Side-chain changes in a minibinder against a bacterial DUF503 protein

The target was a bacterial DUF503 domain-containing protein, or possibly one domain of it. The site lay mostly on its beta strands, which presented a mix of hydrophobic and polar side chains, and extended onto neighbouring loop residues.

Target sequence: MVLGICHLTIEMPEAHSLKEKRRVVRSLTERVRARFNVSIAEVADQDSWQVATVAFVCLSNSSRHVDDTMQTVIRFIEGNLQAGYLADVATEVMHLD

The starting design was an 87-residue minibinder that met the site mainly through its third and fourth helices.

Starting sequence: LKISEKALLDLHDEYKSVLSKYGLKGNGVTREDAEKVYKKGPPYDILLALTIMIISMRLKLKAKGVKNYQEIVADFREKIVEAFKNS

All structures and outcomes described here were computed, and none was measured in the laboratory. Each variant was made from the best design up to that point, the current lead, and compared with it.

The first variant changed I to W at position 80, in helix 4, and it greatly underperformed the starting design in silico. I80 had rested against the target's M94. With tryptophan, the complex could not be modelled reliably, so there were no new contacts to interpret. The indole may simply have been too large for a space that suited isoleucine.

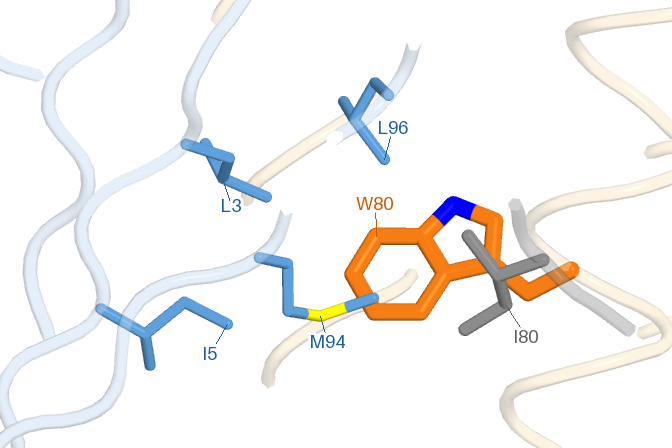
The change of I to W at position 80, with the old side chain in gray, the new one in orange and target residues L3, I5, M94 and L96 in blue. In every panel, a dashed line is a polar contact in that particular model; only those that persist from model to model count as bonds in the text.

Changing I to W at position 52, in helix 3, lowered predicted affinity. The tryptophan kept the isoleucine's contact with target V43 and added a hydrogen bond to that residue's backbone. Elsewhere, however, binder Y44 lost its hydrogen bond to target N37, and binder L48 came away from target V57. Accommodating the ring probably disturbed the seating of the helix by more than the new bond could repay.

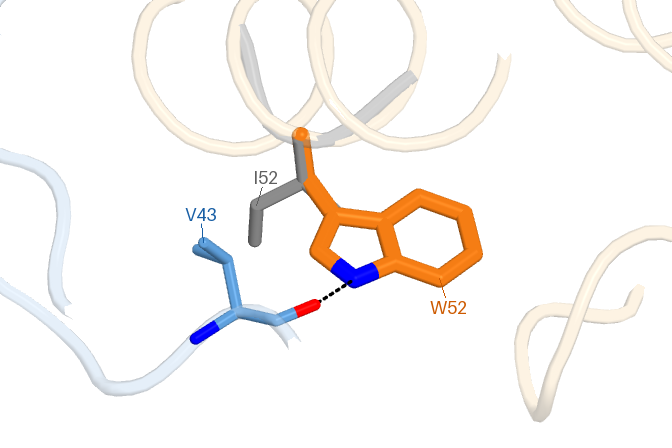
The change of I to W at position 52, beside target V43.

One helical turn along, I to W at position 55 was expected to reduce affinity sharply. I55 had lain against target H7 and V43, whereas the tryptophan kept H7 and exchanged V43 for A44 and T53. Binder L48 also picked up target A55. These contacts alone did not explain so large a loss, although a broad, flat ring may fit this surface less well than a compact aliphatic group.

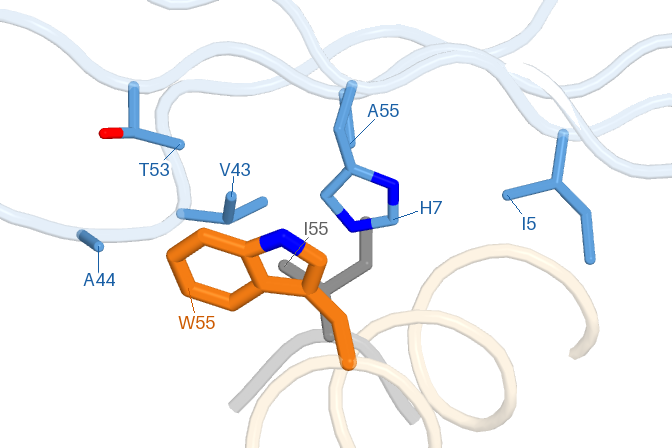
The change of I to W at position 55, among target I5, H7, V43, A44, T53 and A55.

With Y to Q at position 44, in helix 3, predicted affinity stayed about the same, and the change was not kept. The tyrosine had hydrogen bonded to target N37 and leaned on target S39 and L59. Glutamine only grazed the target around N37, V38, S39, V57 and C58, and binder I54 lost contact with target M94. That so much could go at no clear cost suggested that the tyrosine contributed little on balance.

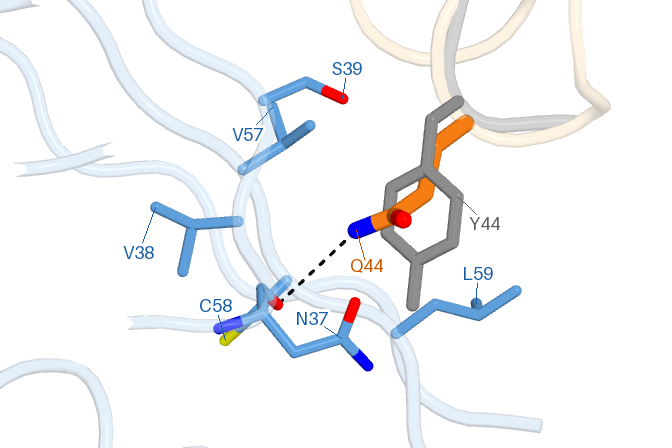
The change of Y to Q at position 44, with target N37, V38, S39, V57, C58 and L59.

The variant with R to F at position 77, in helix 4, underperformed in silico by a wide margin. The arginine had formed a salt bridge with target E92, donated a hydrogen bond to the backbone of target V93 and lain along target M94. No dependable binding arrangement emerged for the variant. Phenylalanine offers hydrophobic surface but neither a charge nor a side-chain donor, so the loss of polar pairing was a plausible cause.

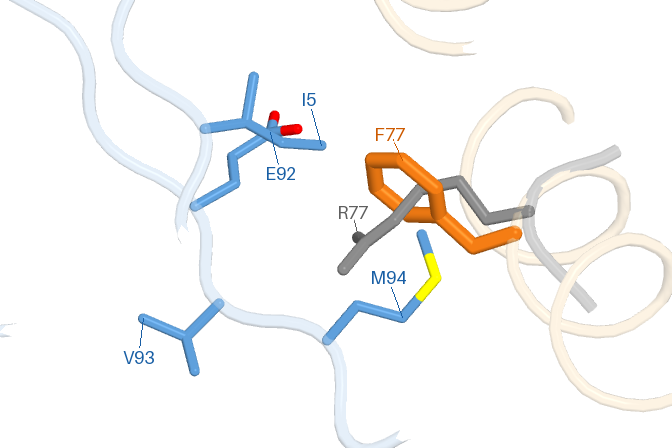
The change of R to F at position 77, near target I5, E92, V93 and M94.

Predicted affinity was lower after changing L to M at position 47, in helix 3. Leucine had sat against target L3 and L59, and methionine retained both while also reaching target L96. The extra reach brought no net benefit, perhaps because a flexible, unbranched chain costs more to immobilize and fills this patch less snugly.

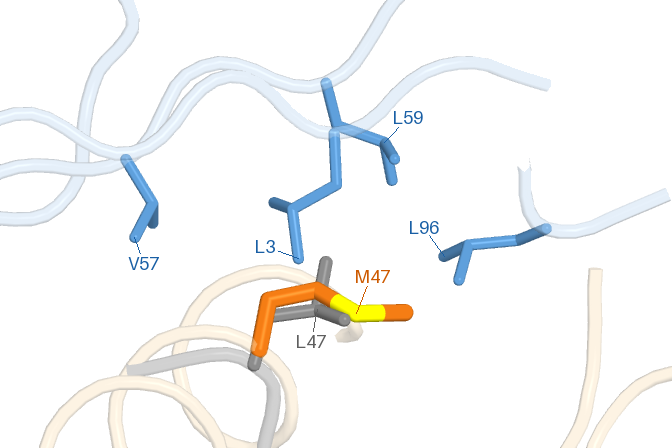
The change of L to M at position 47, with target L3, V57, L59 and L96.

Changing R to A at position 77 was expected to reduce affinity greatly. A methyl group cannot reproduce the arginine's interactions with target E92, V93 and M94, and again the binder could not be placed with any certainty. Since both a small and a large nonpolar residue fared badly here, the missing charge or hydrogen bonding seemed a better explanation than crowding.

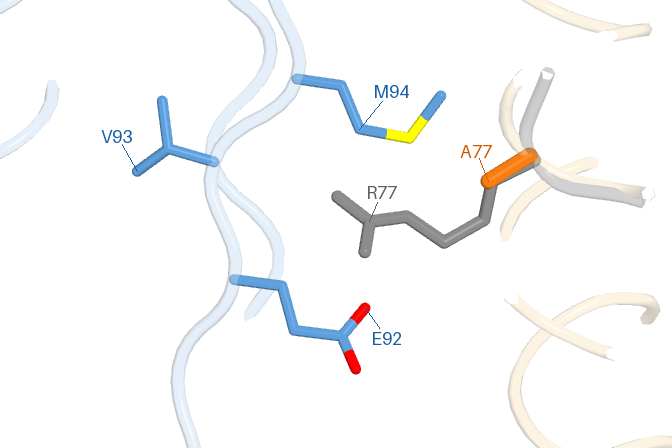
The change of R to A at position 77, facing target E92, V93 and M94.

The change of I to S at position 55 gave a much lower predicted affinity. Serine still touched target V43 and replaced the packing against target H7 with a hydrogen bond. Along the helix, binder Y44 lost its bond to target N37, binder T51 left target I5, and binder L48 traded target V57 for A41. Taken with the tryptophan result, this pointed to a need for a medium-sized hydrophobic side chain, for which a hydrogen bond was a poor substitute.

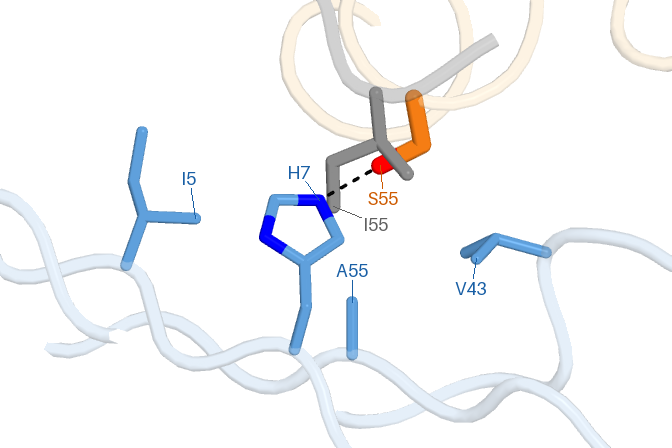
The change of I to S at position 55, with target I5, H7, V43 and A55.

The variant with R to K at position 77 outperformed the starting design in silico and became the current lead. Lysine preserved the salt bridge to target E92 and the packing against target M94, giving up only the hydrogen bond to the backbone of target V93. That bond therefore appeared dispensable, and what phenylalanine and alanine had lacked was most likely a positive charge on a long aliphatic stem. Why lysine did better than arginine was not evident from the contacts.

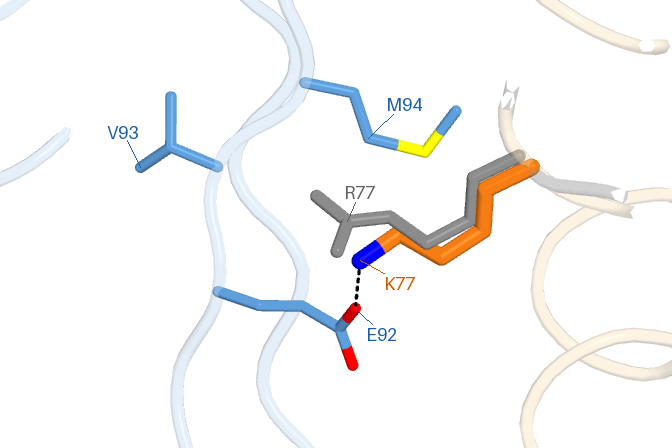
The change of R to K at position 77, facing target E92, V93 and M94.

On that background, Y to M at position 44 was expected to enhance affinity, and it was carried forward with K77. In the current lead the tyrosine had touched target S39 and L59, whereas methionine settled against target V57, C58 and L59. Binder L48 gained target A55, while binder I55 lost target V43. A flexible nonpolar chain seemed able to follow this hydrophobic stretch of strand more closely than either a rigid phenol or the polar glutamine.

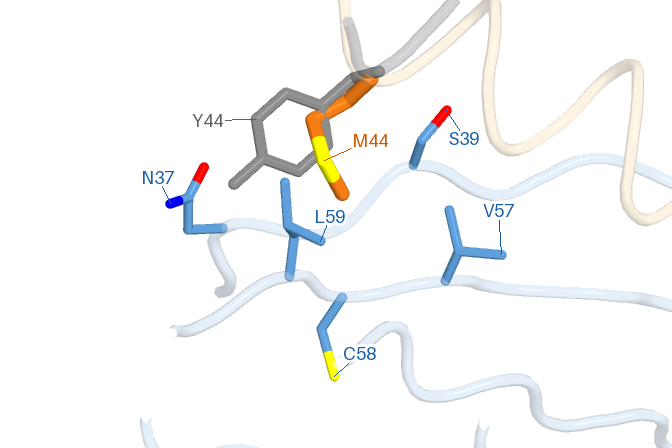
The change of Y to M at position 44, with target N37, S39, V57, C58 and L59.

Changing L to M at position 1, in the binder's N-terminal loop, left predicted affinity essentially unchanged, so leucine stayed. It had contacted target L59 and L96, and the methionine contacted the target's own M1 along with L96. One hydrophobic contact replaced another, apparently an even trade.

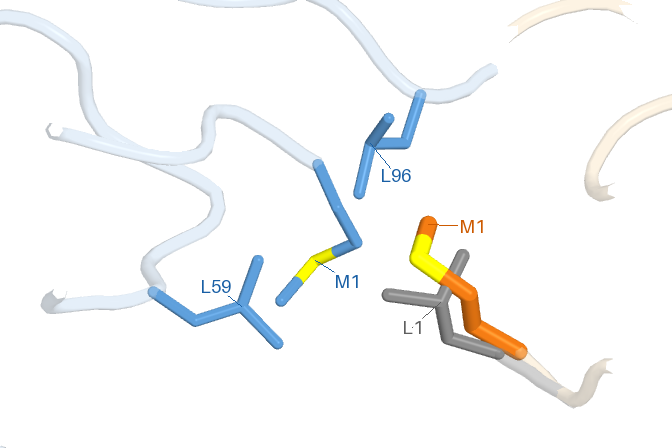
The change of L to M at binder position 1, near target M1, L59 and L96.

The variant with S to N at position 56, in helix 3, performed on a par with the current lead in silico and was not retained. Serine had hydrogen bonded to target D45, and asparagine bonded instead to the backbone of target V43. Binder K60 stopped packing against target D45, and binder L48 lost target A41 and A55. The target loop seemed to accept either polar partner, although the contacts did not show why the other losses went unpenalized.

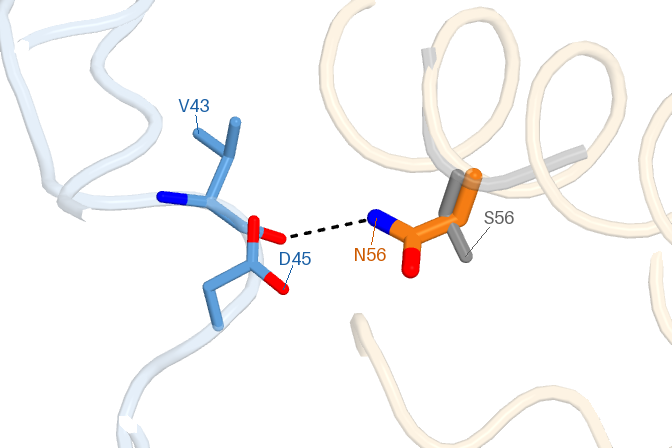
The change of S to N at position 56, beside target V43 and D45.

Predicted affinity was higher with T to A at position 51, in helix 3, and this change joined M44 and K77 in the current lead. Threonine had touched target I5 and V57, and alanine kept only I5. Its neighbours gained, however, with binder L48 now reaching target F56 and binder I55 reaching target I5. Removing a branched, partly polar group from a hydrophobic surface may have let the helix sit closer, and alanine's strong helical preference could also have helped.

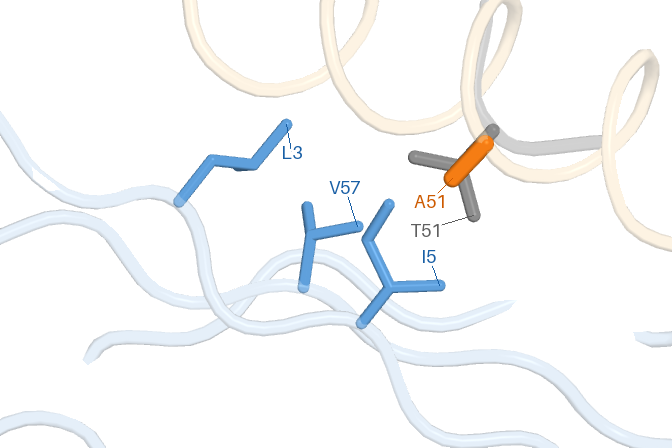
The change of T to A at position 51, with target L3, I5 and V57.

The variant with L to F at position 48, in helix 3, underperformed the current lead in silico. L48 had spanned neighbouring strands, touching target S39, I40 and A41 on one and A55, F56 and V57 on the other. Phenylalanine kept all but F56, and the hydrogen bond from binder D45 to target S39 disappeared. The larger, stiffer ring probably fitted less closely.

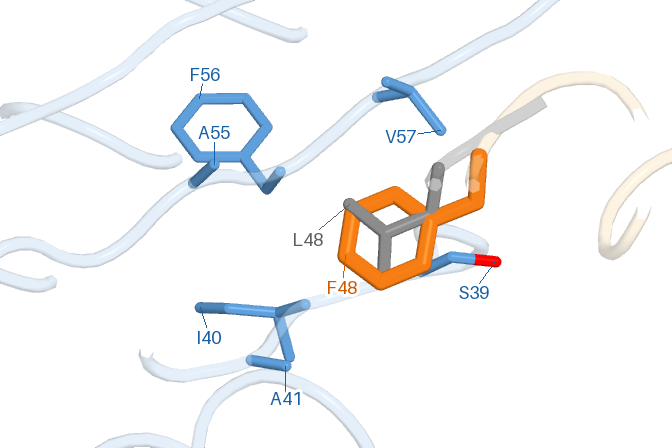
The change of L to F at position 48, over target S39, I40, A41, A55, F56 and V57.

Changing L to V at position 48 gave a far lower predicted affinity. Of the leucine's broad footprint, valine retained only target S39. Binder M44 also lost target L59, and binder D45 again lost its bond to target S39. Valine appeared too short to bridge the strands, and it is also less at home in a helix. At this position, too little side chain seemed to cost more than too much.

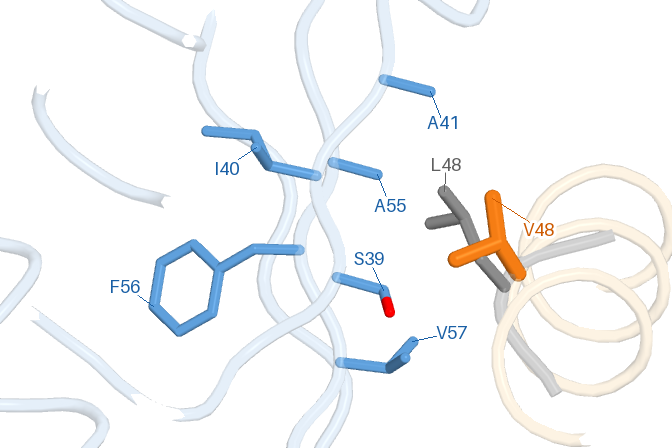
The change of L to V at position 48, over target S39, I40, A41, A55, F56 and V57.

The change of L to T at position 59, in helix 3, was expected to have little effect on affinity and was not adopted. The binder's leucine had rested on target H7, which threonine only brushed. This contact was presumably peripheral.

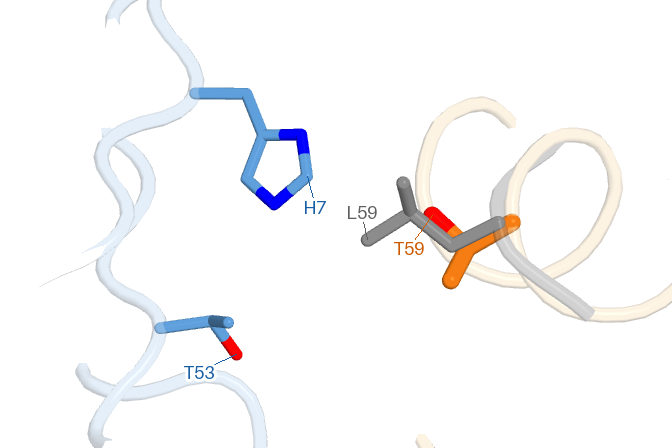
The change of L to T at binder position 59, near target H7 and T53.

Changing I to F at position 52 was expected to reduce affinity. Isoleucine had touched only target V43, while phenylalanine spread over target A41, E42, V43 and A55. The wider footprint did not account for the loss. Still, both aromatics tried here did worse than isoleucine, which suggested that a ring was hard to accommodate without strain.

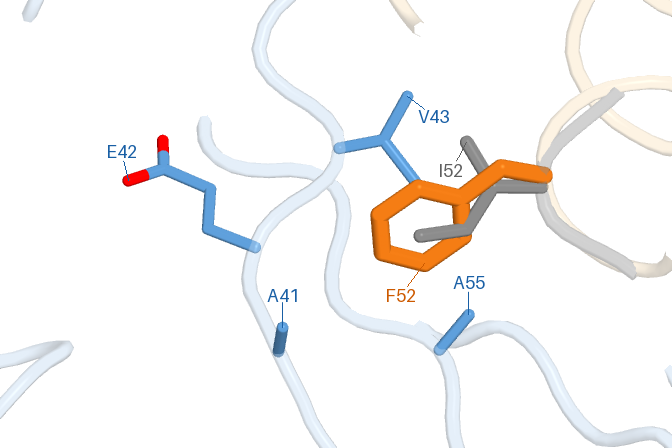
The change of I to F at position 52, with target A41, E42, V43 and A55.

The best design overall combined Y to M at position 44, T to A at position 51 and R to K at position 77. It far outperformed the starting design in silico, and its interface was predicted with confidence.

Final sequence: LKISEKALLDLHDEYKSVLSKYGLKGNGVTREDAEKVYKKGPPMDILLALAIMIISMRLKLKAKGVKNYQEIVADFKEKIVEAFKNS

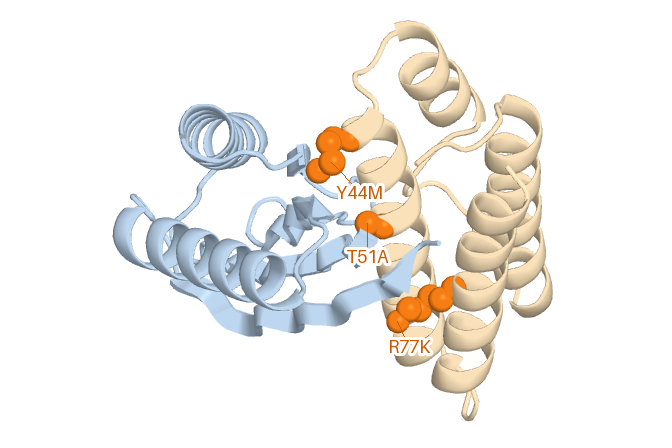
The whole final complex, with the target in pale blue, the binder in pale orange and the side chains that differ from the start as orange spheres.

Taken together, the predictions favored a closely fitted aliphatic face on helix 3, laid across the target's strands. That meant methionine at position 44 against target V57 to L59, leucine at 47 against target L3 and L59, and leucine at 48 bridging the strands that carry target S39 and V57. It continued with a small alanine at 51 over target I5, and isoleucines at 52, against target V43, and at 55, against target I5 and H7. On helix 4, the predictions favored a positive charge at 77 to pair with target E92, preferably lysine, and isoleucine at 80 against target M94. Binder R58 also paired with target E92, and binder K60 with target D45, although neither position was varied. Positions 1, 56 and 59 tolerated the changes tried.

The things to avoid, by these predictions, were aromatic rings at 48, 52, 55 and 80, smaller side chains at 48 and 55, methionine at 47 and a nonpolar residue at 77. An added contact or hydrogen bond often failed to raise predicted affinity, and matching each side chain's size and polarity to its patch of the target appeared to matter more.